A leucine sat exposed on a helix of the target, with a sheet of mostly polar residues and an acidic loop nearby. The target was a thioredoxin-like fold domain-containing protein from Sulfobacillus, possibly just one domain of it, and the binder was a nanobody. Nothing here was measured: the structures were modelled, and each verdict on binding reflected a computer's assessment of the interface.

The target sequence was: MAFLSDRDRQTLAEMFRDLKFPVHLELFINPDQEWSQHAQGILSEVVGLMPDLLHLETYHLEKNRLLAALYGVTAVPCIILRDKNEDDSGIRIIGIPAGYEFAVLVEDILDVSTGRNRLREKSLHYIRNLERDITMQVFVTPT

The starting nanobody was: DVQLVESGGGLVQPGGSLRLSCAASESLLRLRVMAWYRQGPGEQRELVAVITSSGGTNYADSVKGRFTISRDNAKNMVYLLMSNLRPEDTAVYYCNRNEIDPWGQGTQVTVSS

Predicted complex (target, then binder):
Amino acid sequence: MAFLSDRDRQTLAEMFRDLKFPVHLELFINPDQEWSQHAQGILSEVVGLMPDLLHLETYHLEKNRLLAALYGVTAVPCIILRDKNEDDSGIRIIGIPAGYEFAVLVEDILDVSTGRNRLREKSLHYIRNLERDITMQVFVTPT
Amino acid sequence: DVQLVESGGGLVQPGGSLRLSCAASESLLRLRVMAWYRQGPGEQRELVAVITSSGGTNYADSVKGRFTISRDNAKNMVYLLMSNLRPEDTAVYYCNRNEIDPWGQGTQVTVSS
Repeated sequence: MAFLSDRDRQTLAEMFRDLKFPVHLELFINPDQEWSQHAQGILSEVVGLMPDLLHLETYHLEKNRLLAALYGVTAVPCIILRDKNEDDSGIRIIGIPAGYEFAVLVEDILDVSTGRNRLREKSLHYIRNLERDITMQVFVTPT
Repeated sequence: DVQLVESGGGLVQPGGSLRLSCAASESLLRLRVMAWYRQGPGEQRELVAVITSSGGTNYADSVKGRFTISRDNAKNMVYLLMSNLRPEDTAVYYCNRNEIDPWGQGTQVTVSS
């Protein structure tokens, strides 16, 4: 099943021409959960558009409890973005990145790759102190 | 397939120390997350410690404060420094990448007076 339409693929390919530095996407899943399978499918297609710059690693939450605890991951599916230095961007995307949330994912990938941070207008330190609530707020914050 | 070779085990008295080594057949830069596991007699293999490519670490509660995982990417080596060893630490120790790679033979650690 293809998750991206031909139109979406073309639009993403054009946007991804702006990618500059590698982005590492780390996806935590429960492999028996349909939502996890869906998120994995979407991310696999997205990174496949630019395999030299976008890299996907997938972790089963149960088998990776120490890693999940290190990253503060308690719910799946959960996407973590790391920059070229493998530094944690602070971005957490929880749930299926579809519809509106997909656009947020794409913009976050571009921001991490280029070093821009759209959230500077709202204060980076505030987001880090409220990581879980801010992740949900970023998905719904008006811009 | 990545080949992983564990070494450094042995017989030690309670309170003793050992450093385990894990040699990887491929660059650790490509293997990003590495972990140590152990399997005691009649037990299931359990996750003991994890280290990320950026040096982040975490430990099972049973070993926290006594064990230290580290890596040397230039030598393709992962280490587990075990201190203040206890009889319950007796096990075969293995390294692996998220349980993806074939398991090595492991290295036996025996803590006995």

Residues were numbered sequentially along each chain, without an antibody numbering scheme. That leucine was the target's L66, and the nanobody's L47, V50 and N58 gathered around it. Nanobody R32, in CDR1, formed salt bridges with target E26 and E86, while V33 rested on target Y59 and L67. Each step was made on the baseline, meaning the best design so far.

We began with S54->K in CDR2, and predicted affinity rose. The serine had made no lasting contact. The lysine reached the target's acidic loop, lying along E86, hydrogen bonding to the backbone of N85 and forming a salt bridge with D87. Length and positive charge apparently outweighed the loss of the hydrogen bond from nanobody R32 to target H24. This became the baseline.

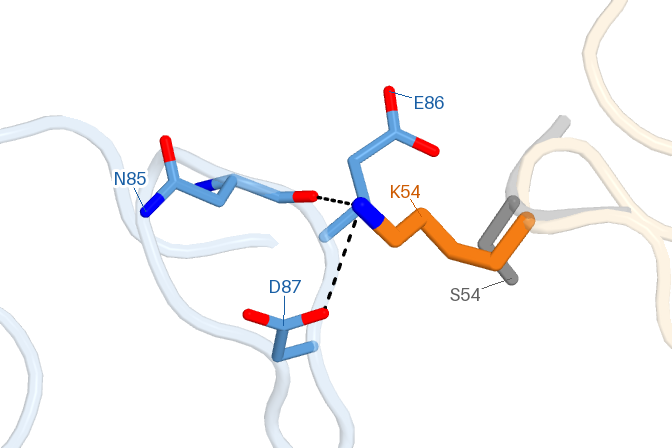
S54->K beside target N85, E86 and D87, with the old side chain gray, the new one orange and the target's residues blue. Dashes in these pictures mark polar contacts in a single prediction; the text follows the consensus of the predictions, so the two can differ.

Next came N98->P and I100->E in CDR3, and the pair came out ahead in the prediction. Proline stayed against target Y59 but gave up the asparagine's hydrogen bonds to N64 and the T58 backbone. Position 100 had no stable contact either way. The gains were next door: nanobody R97 paired with target E57, and nanobody E99 met target Y59 and the H60 backbone. Both substitutions were kept.

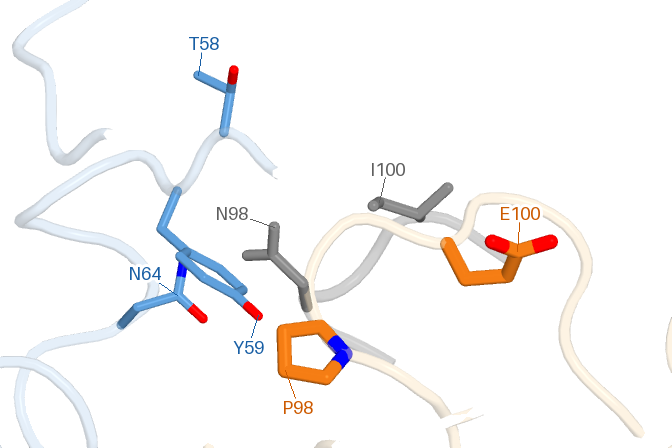
N98->P and I100->E, shown with target T58, Y59 and N64.

Step three combined R32->Y, T52->Y, N58->F and R97->K, and was predicted to bind far worse. The nanobody settled in a different position. Its Y52 made new hydrogen bonds to target E26, Y71 and R82, but the salt bridges from positions 32 and 97 vanished, and V50 left target L66 and L67. The new contacts seemingly could not replace the old, and the baseline stood.

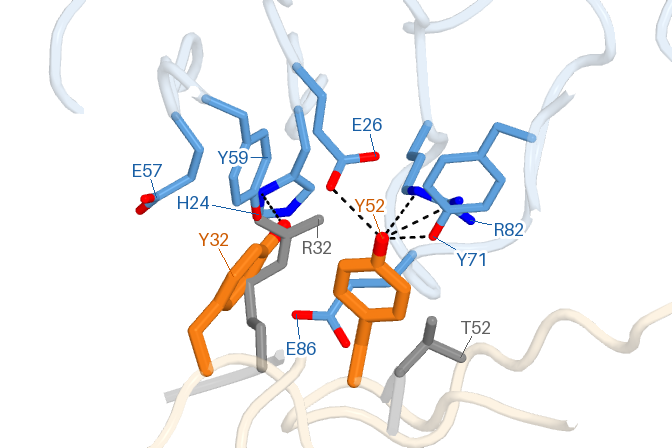
R32->Y and T52->Y among target H24, E26, E57, Y59, Y71, R82 and E86.

With P98->L alone, predicted affinity fell. Leucine touched target E57 as well as Y59, but its neighbor E99 lost its hold on target Y59, H60 and N64, and nanobody E100 came near the like-charged E57. Proline, which restricts the backbone, may have been positioning the loop, and it stayed.

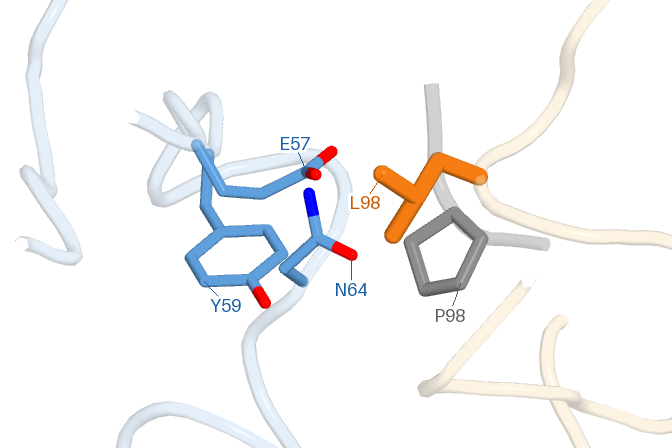
P98->L with target E57, Y59 and N64.

The reversion P98->N also ranked worse. Asparagine recovered its hydrogen bonds to target T58 and N64, yet the nanobody lost the R97 salt bridge and the E99 contacts with target Y59 and H60. Since E100 was still present, this isolated the proline as helpful in this version of the loop, and we kept it.

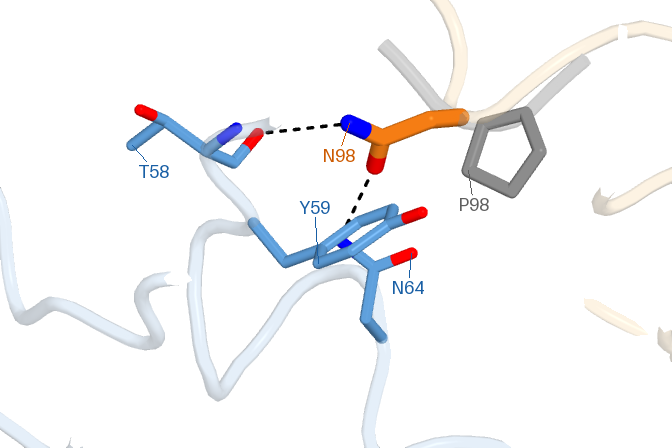
P98->N with target T58, Y59 and N64.

Step six brought R32->K, K54->R, E99->G and D101->P, and predicted affinity was much lower. Arginine at 54 reproduced the lysine's contacts, and position 101 remained off the interface. Lysine at 32 kept the bridge to target E86 but not to E26, and glycine at 99 surrendered nearly everything the glutamate had touched. Those losses were the likeliest causes, and the set was dropped.

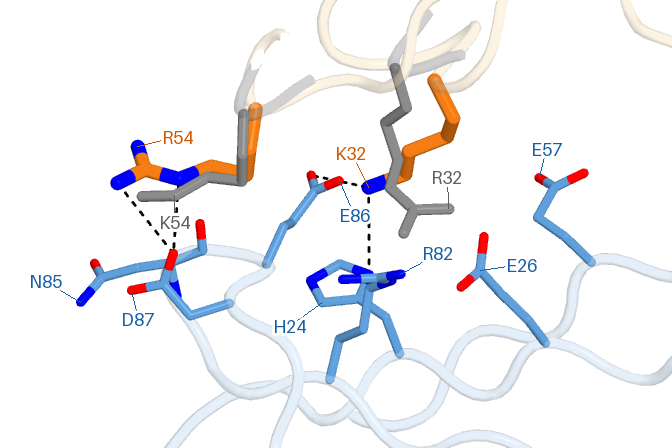
R32->K and K54->R with target H24, E26, E57, R82, N85, E86 and D87.

For V50->T in CDR2, the prediction was far worse binding. Valine had nestled against target L66 and L67; threonine met L70 instead as the nanobody moved, and nanobody V33 lost target L67 too. The two side chains have almost the same shape, so the likely problem was a hydroxyl facing a greasy surface. Valine remained.

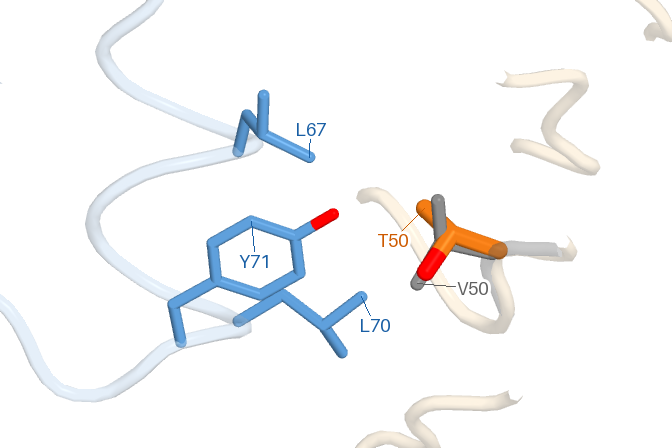
V50->T near target L67, L70 and Y71, with the old binder laid onto the new pose.

Then T52->K with N58->G fell far behind in the prediction. The threonine had leaned on target Y71, and the asparagine had gripped L66 and hydrogen bonded to its backbone. The variant could not be placed reliably, so its contacts offered no explanation. Glycine had no side chain for that grip, and lysine may have been repelled by target R82. Neither was kept.

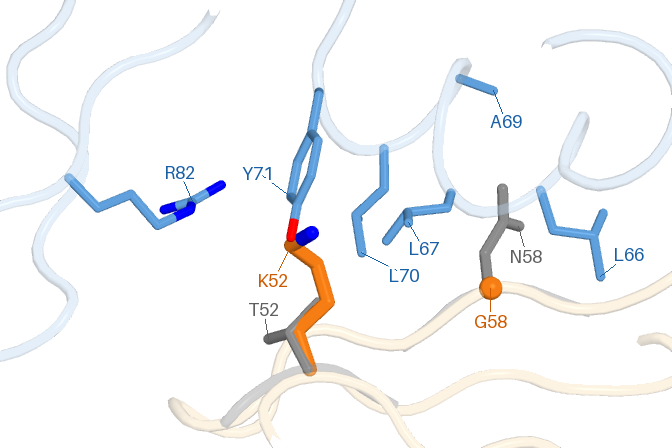
T52->K and N58->G with target L66, L67, A69, L70, Y71 and R82, the variant laid onto the earlier design's pose.

Step nine made T52->D, S53->L, P98->N and E99->D, and predicted affinity was higher. Aspartate at 52 added a hydrogen bond to target Y71. Leucine at 53 stayed against target E86, without the serine's hydrogen bond. In CDR3, N98 bonded to target N64, while the shorter D99 left target Y59, H60 and N64 for K63. Asparagine at 98 had been unfavorable alone, so either its surroundings mattered or the other substitutions paid for it. All four entered the baseline.

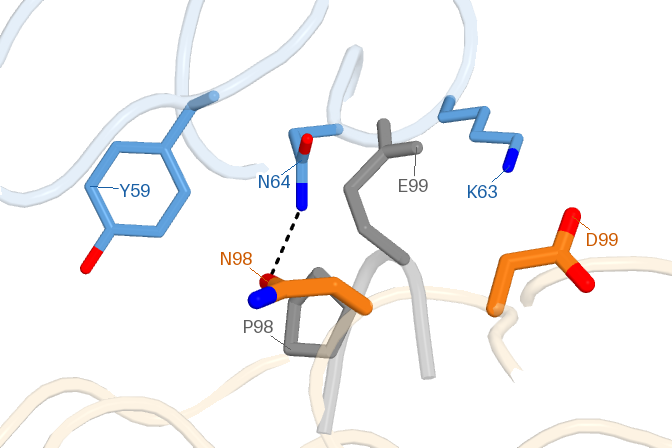
E99->D and P98->N with target Y59, K63 and N64, the old binder laid onto the new pose.

Undoing two of those, with D52->T and D99->E, lowered predicted affinity. Threonine touched target Y71 without the hydrogen bond, glutamate only grazed target K63, and nanobody R97 lost its bridge to E57. At least one of the aspartates therefore seemed to be contributing, and both stayed.

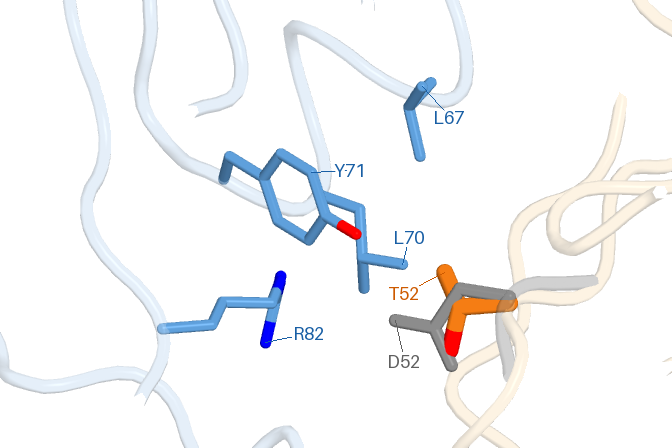
D52->T with target L67, L70, Y71 and R82.

The double substitution R32->Y and D52->Y ranked far worse. No dependable binding arrangement emerged. It removed the arginine that bridged target E26 and E86 and the aspartate that bonded to Y71, putting bulky, uncharged rings in their place. As in step three, the two tyrosines could not be judged separately, and they were discarded.

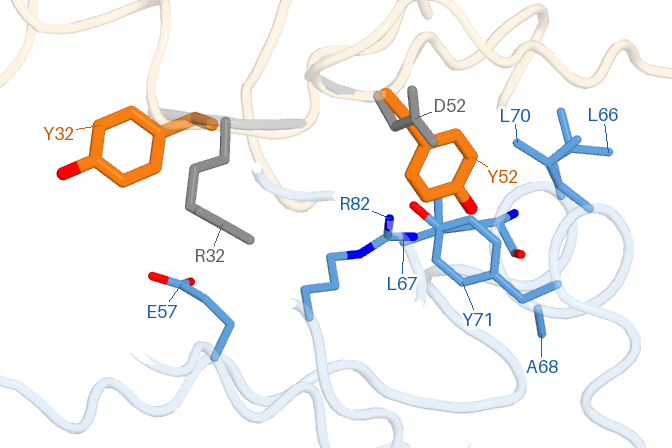
D52->Y and R32->Y with target E57, L66, L67, A68, L70, Y71 and R82, the variant laid onto the earlier design's pose.

On its own, N58->L sent predicted affinity sharply down. Leucine cannot donate the asparagine's hydrogen bond to the backbone of target L66, and it ended up against A69. The nanobody shifted, with R32 losing target H24, E57 and its bridge to E86. That backbone bond probably helped fix the orientation, so asparagine was retained.

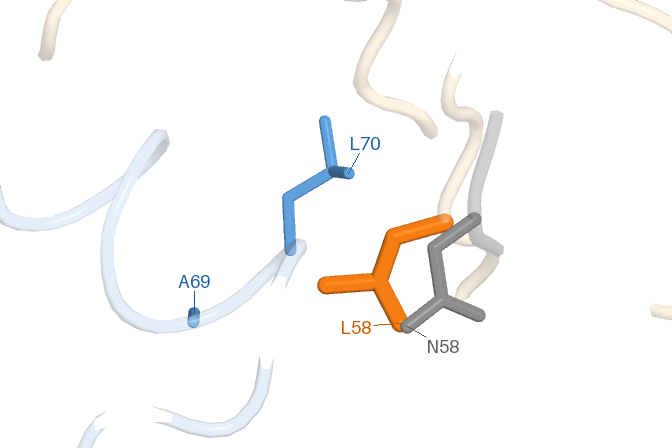
N58->L near target A69 and L70, with the old binder laid onto the new pose.

Step thirteen introduced R32->E, L53->Q, K54->E and G56->A, and was predicted to bind much worse. There was no trustworthy pose to inspect. Still, two positive side chains had turned negative where they used to face target E26, E86 and D87, making repulsion a reasonable inference. The baseline was unchanged.

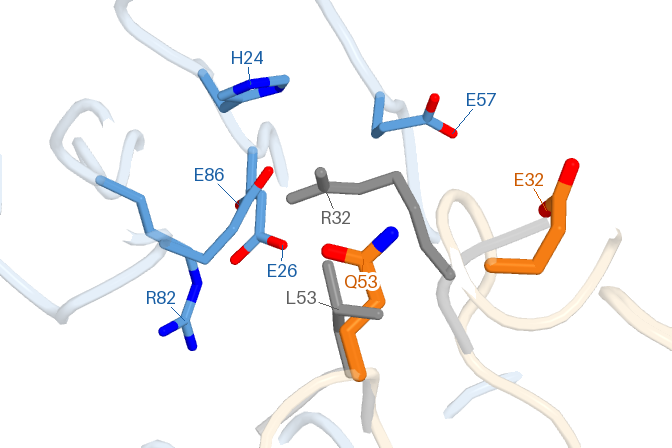
R32->E and L53->Q with target H24, E26, E57, R82 and E86, the variant laid onto the earlier design's pose.

R97->S, a single substitution in CDR3, came out far behind in the prediction. The arginine's salt bridge to target E57 disappeared, and the serine merely brushed L66. The nanobody repositioned, drawing R32 away from target H24 and E86 toward L67 and Y71. The long arginine appeared to tether this side of the interface, and we kept it.

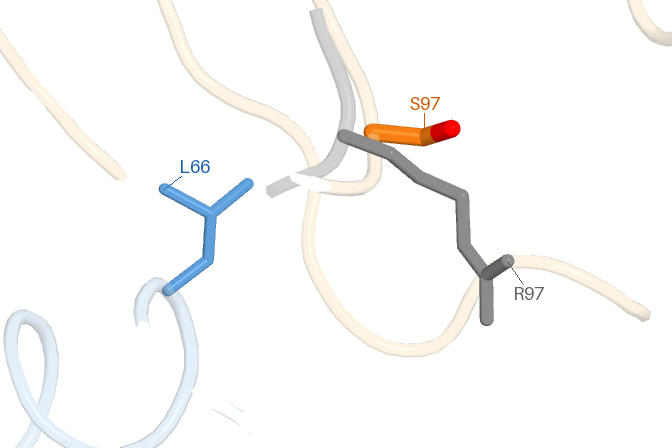
R97->S near target L66, with the old binder laid onto the new pose.

When the nanobody took Y59->D and N98->D, predicted affinity fell steeply. Its own Y59, in CDR2, had only skimmed target L66, so little direct contact was lost there. Aspartate at 98, however, abandoned target Y59 and N64, and the bridge from nanobody R97 to target E57 broke. Extra negative charge near E57 may have been responsible. Both were rejected.

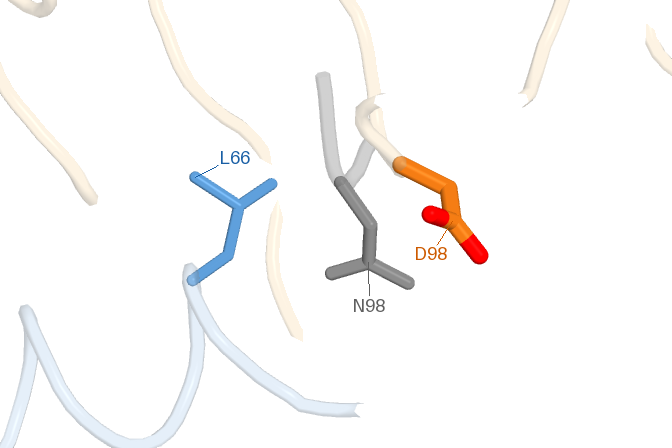
N98->D near target L66, with the old binder laid onto the new pose.

With G56->Q and Y59->N in the nanobody's CDR2, predicted affinity was about the same. Glutamine made fuller contact with target L70, asparagine grazed L66 as the tyrosine had, and nanobody D99 gained a backbone hydrogen bond to target K63. These positions looked peripheral, and the baseline held.

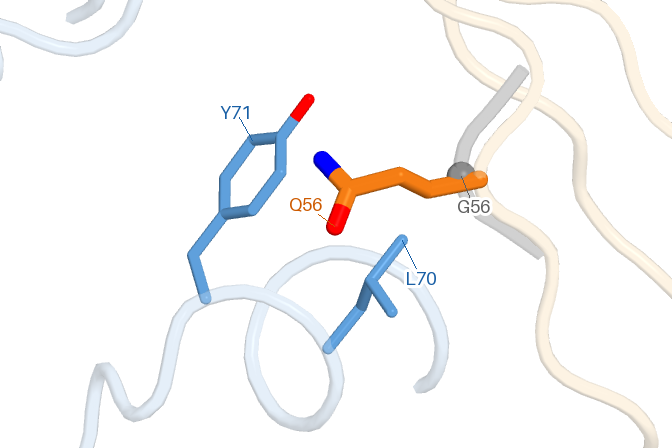
G56->Q with target L70 and Y71.

Step eighteen's predecessor combined D52->L, L53->K, K54->N and N98->G, and ranked far worse. Its placement was too uncertain to read. The substitutions removed the side chains that had bonded to target Y71, D87 and N64, and a lysine moved to 53 evidently did not rescue the set. None was carried forward.

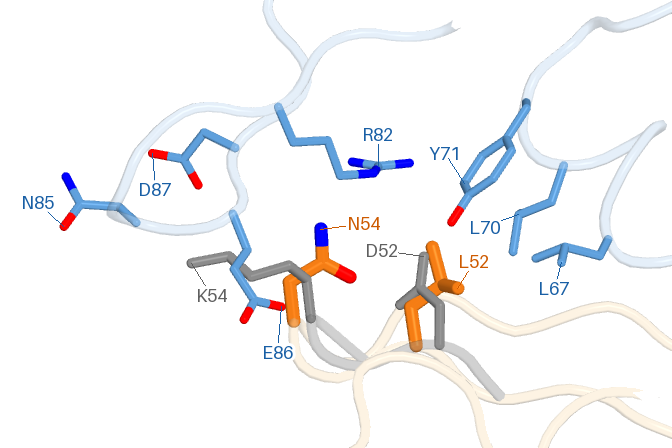
D52->L and K54->N with target L67, L70, Y71, R82, N85, E86 and D87.

We then made R32->L, K54->A, G56->N and Y59->F in the nanobody, and predicted affinity was far lower. Leucine and alanine kept only faint contacts where the salt bridges to target E26, E86 and D87 had been. Asparagine at 56 reached target L70, and phenylalanine still just skimmed L66. The lost charge pairing was the most plausible cause, and the baseline stayed.

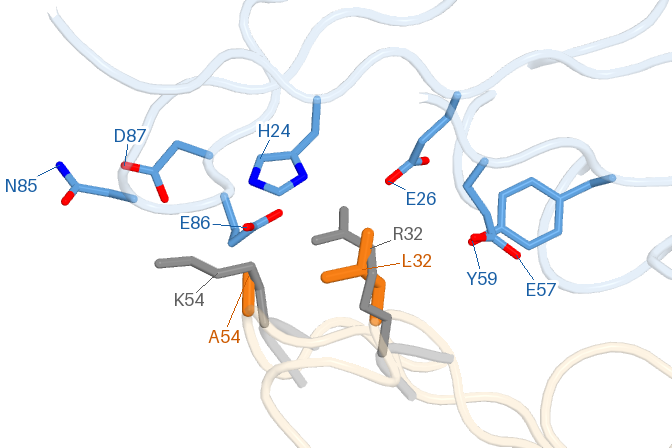
R32->L and K54->A with target H24, E26, E57, Y59, N85, E86 and D87.

The best design overall was the one from step nine, with a confidently modelled interface and predicted affinity far above the start. It carried T52->D, S53->L, S54->K, E99->D and I100->E, with position 98 back at asparagine.

Its sequence was: DVQLVESGGGLVQPGGSLRLSCAASESLLRLRVMAWYRQGPGEQRELVAVIDLKGGTNYADSVKGRFTISRDNAKNMVYLLMSNLRPEDTAVYYCNRNDEDPWGQGTQVTVSS

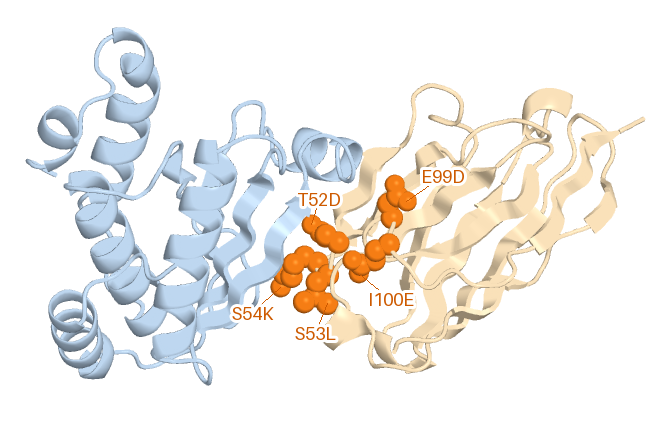
The whole final complex, with the target pale blue, the binder pale orange and the side chains that differ from the start as orange spheres.

So what did this target want? The predictions favored long, positive side chains facing its acidic residues: nanobody R32 toward E26 and E86, K54 toward D87, and R97 toward E57. Single substitutions supported 54 and 97, whereas 32 was only ever changed in combination. Around target L66 and L67, they favored a nonpolar patch of nanobody V33, L47 and V50, edged by N58 bonding to the target's backbone.

They also favored short aspartates at nanobody 52 and 99, facing target Y71 and K63, at least as a pair. Against target Y59, position 98 suited proline or asparagine, depending on the accompanying substitutions, and nanobody 56 and 59 seemed to allow some freedom. The things to avoid, on these predictions, were a hydroxyl at 50, losing the hydrogen bond at 58, removing or reversing the positive charges, and gaining local contacts at the cost of the overall binding orientation.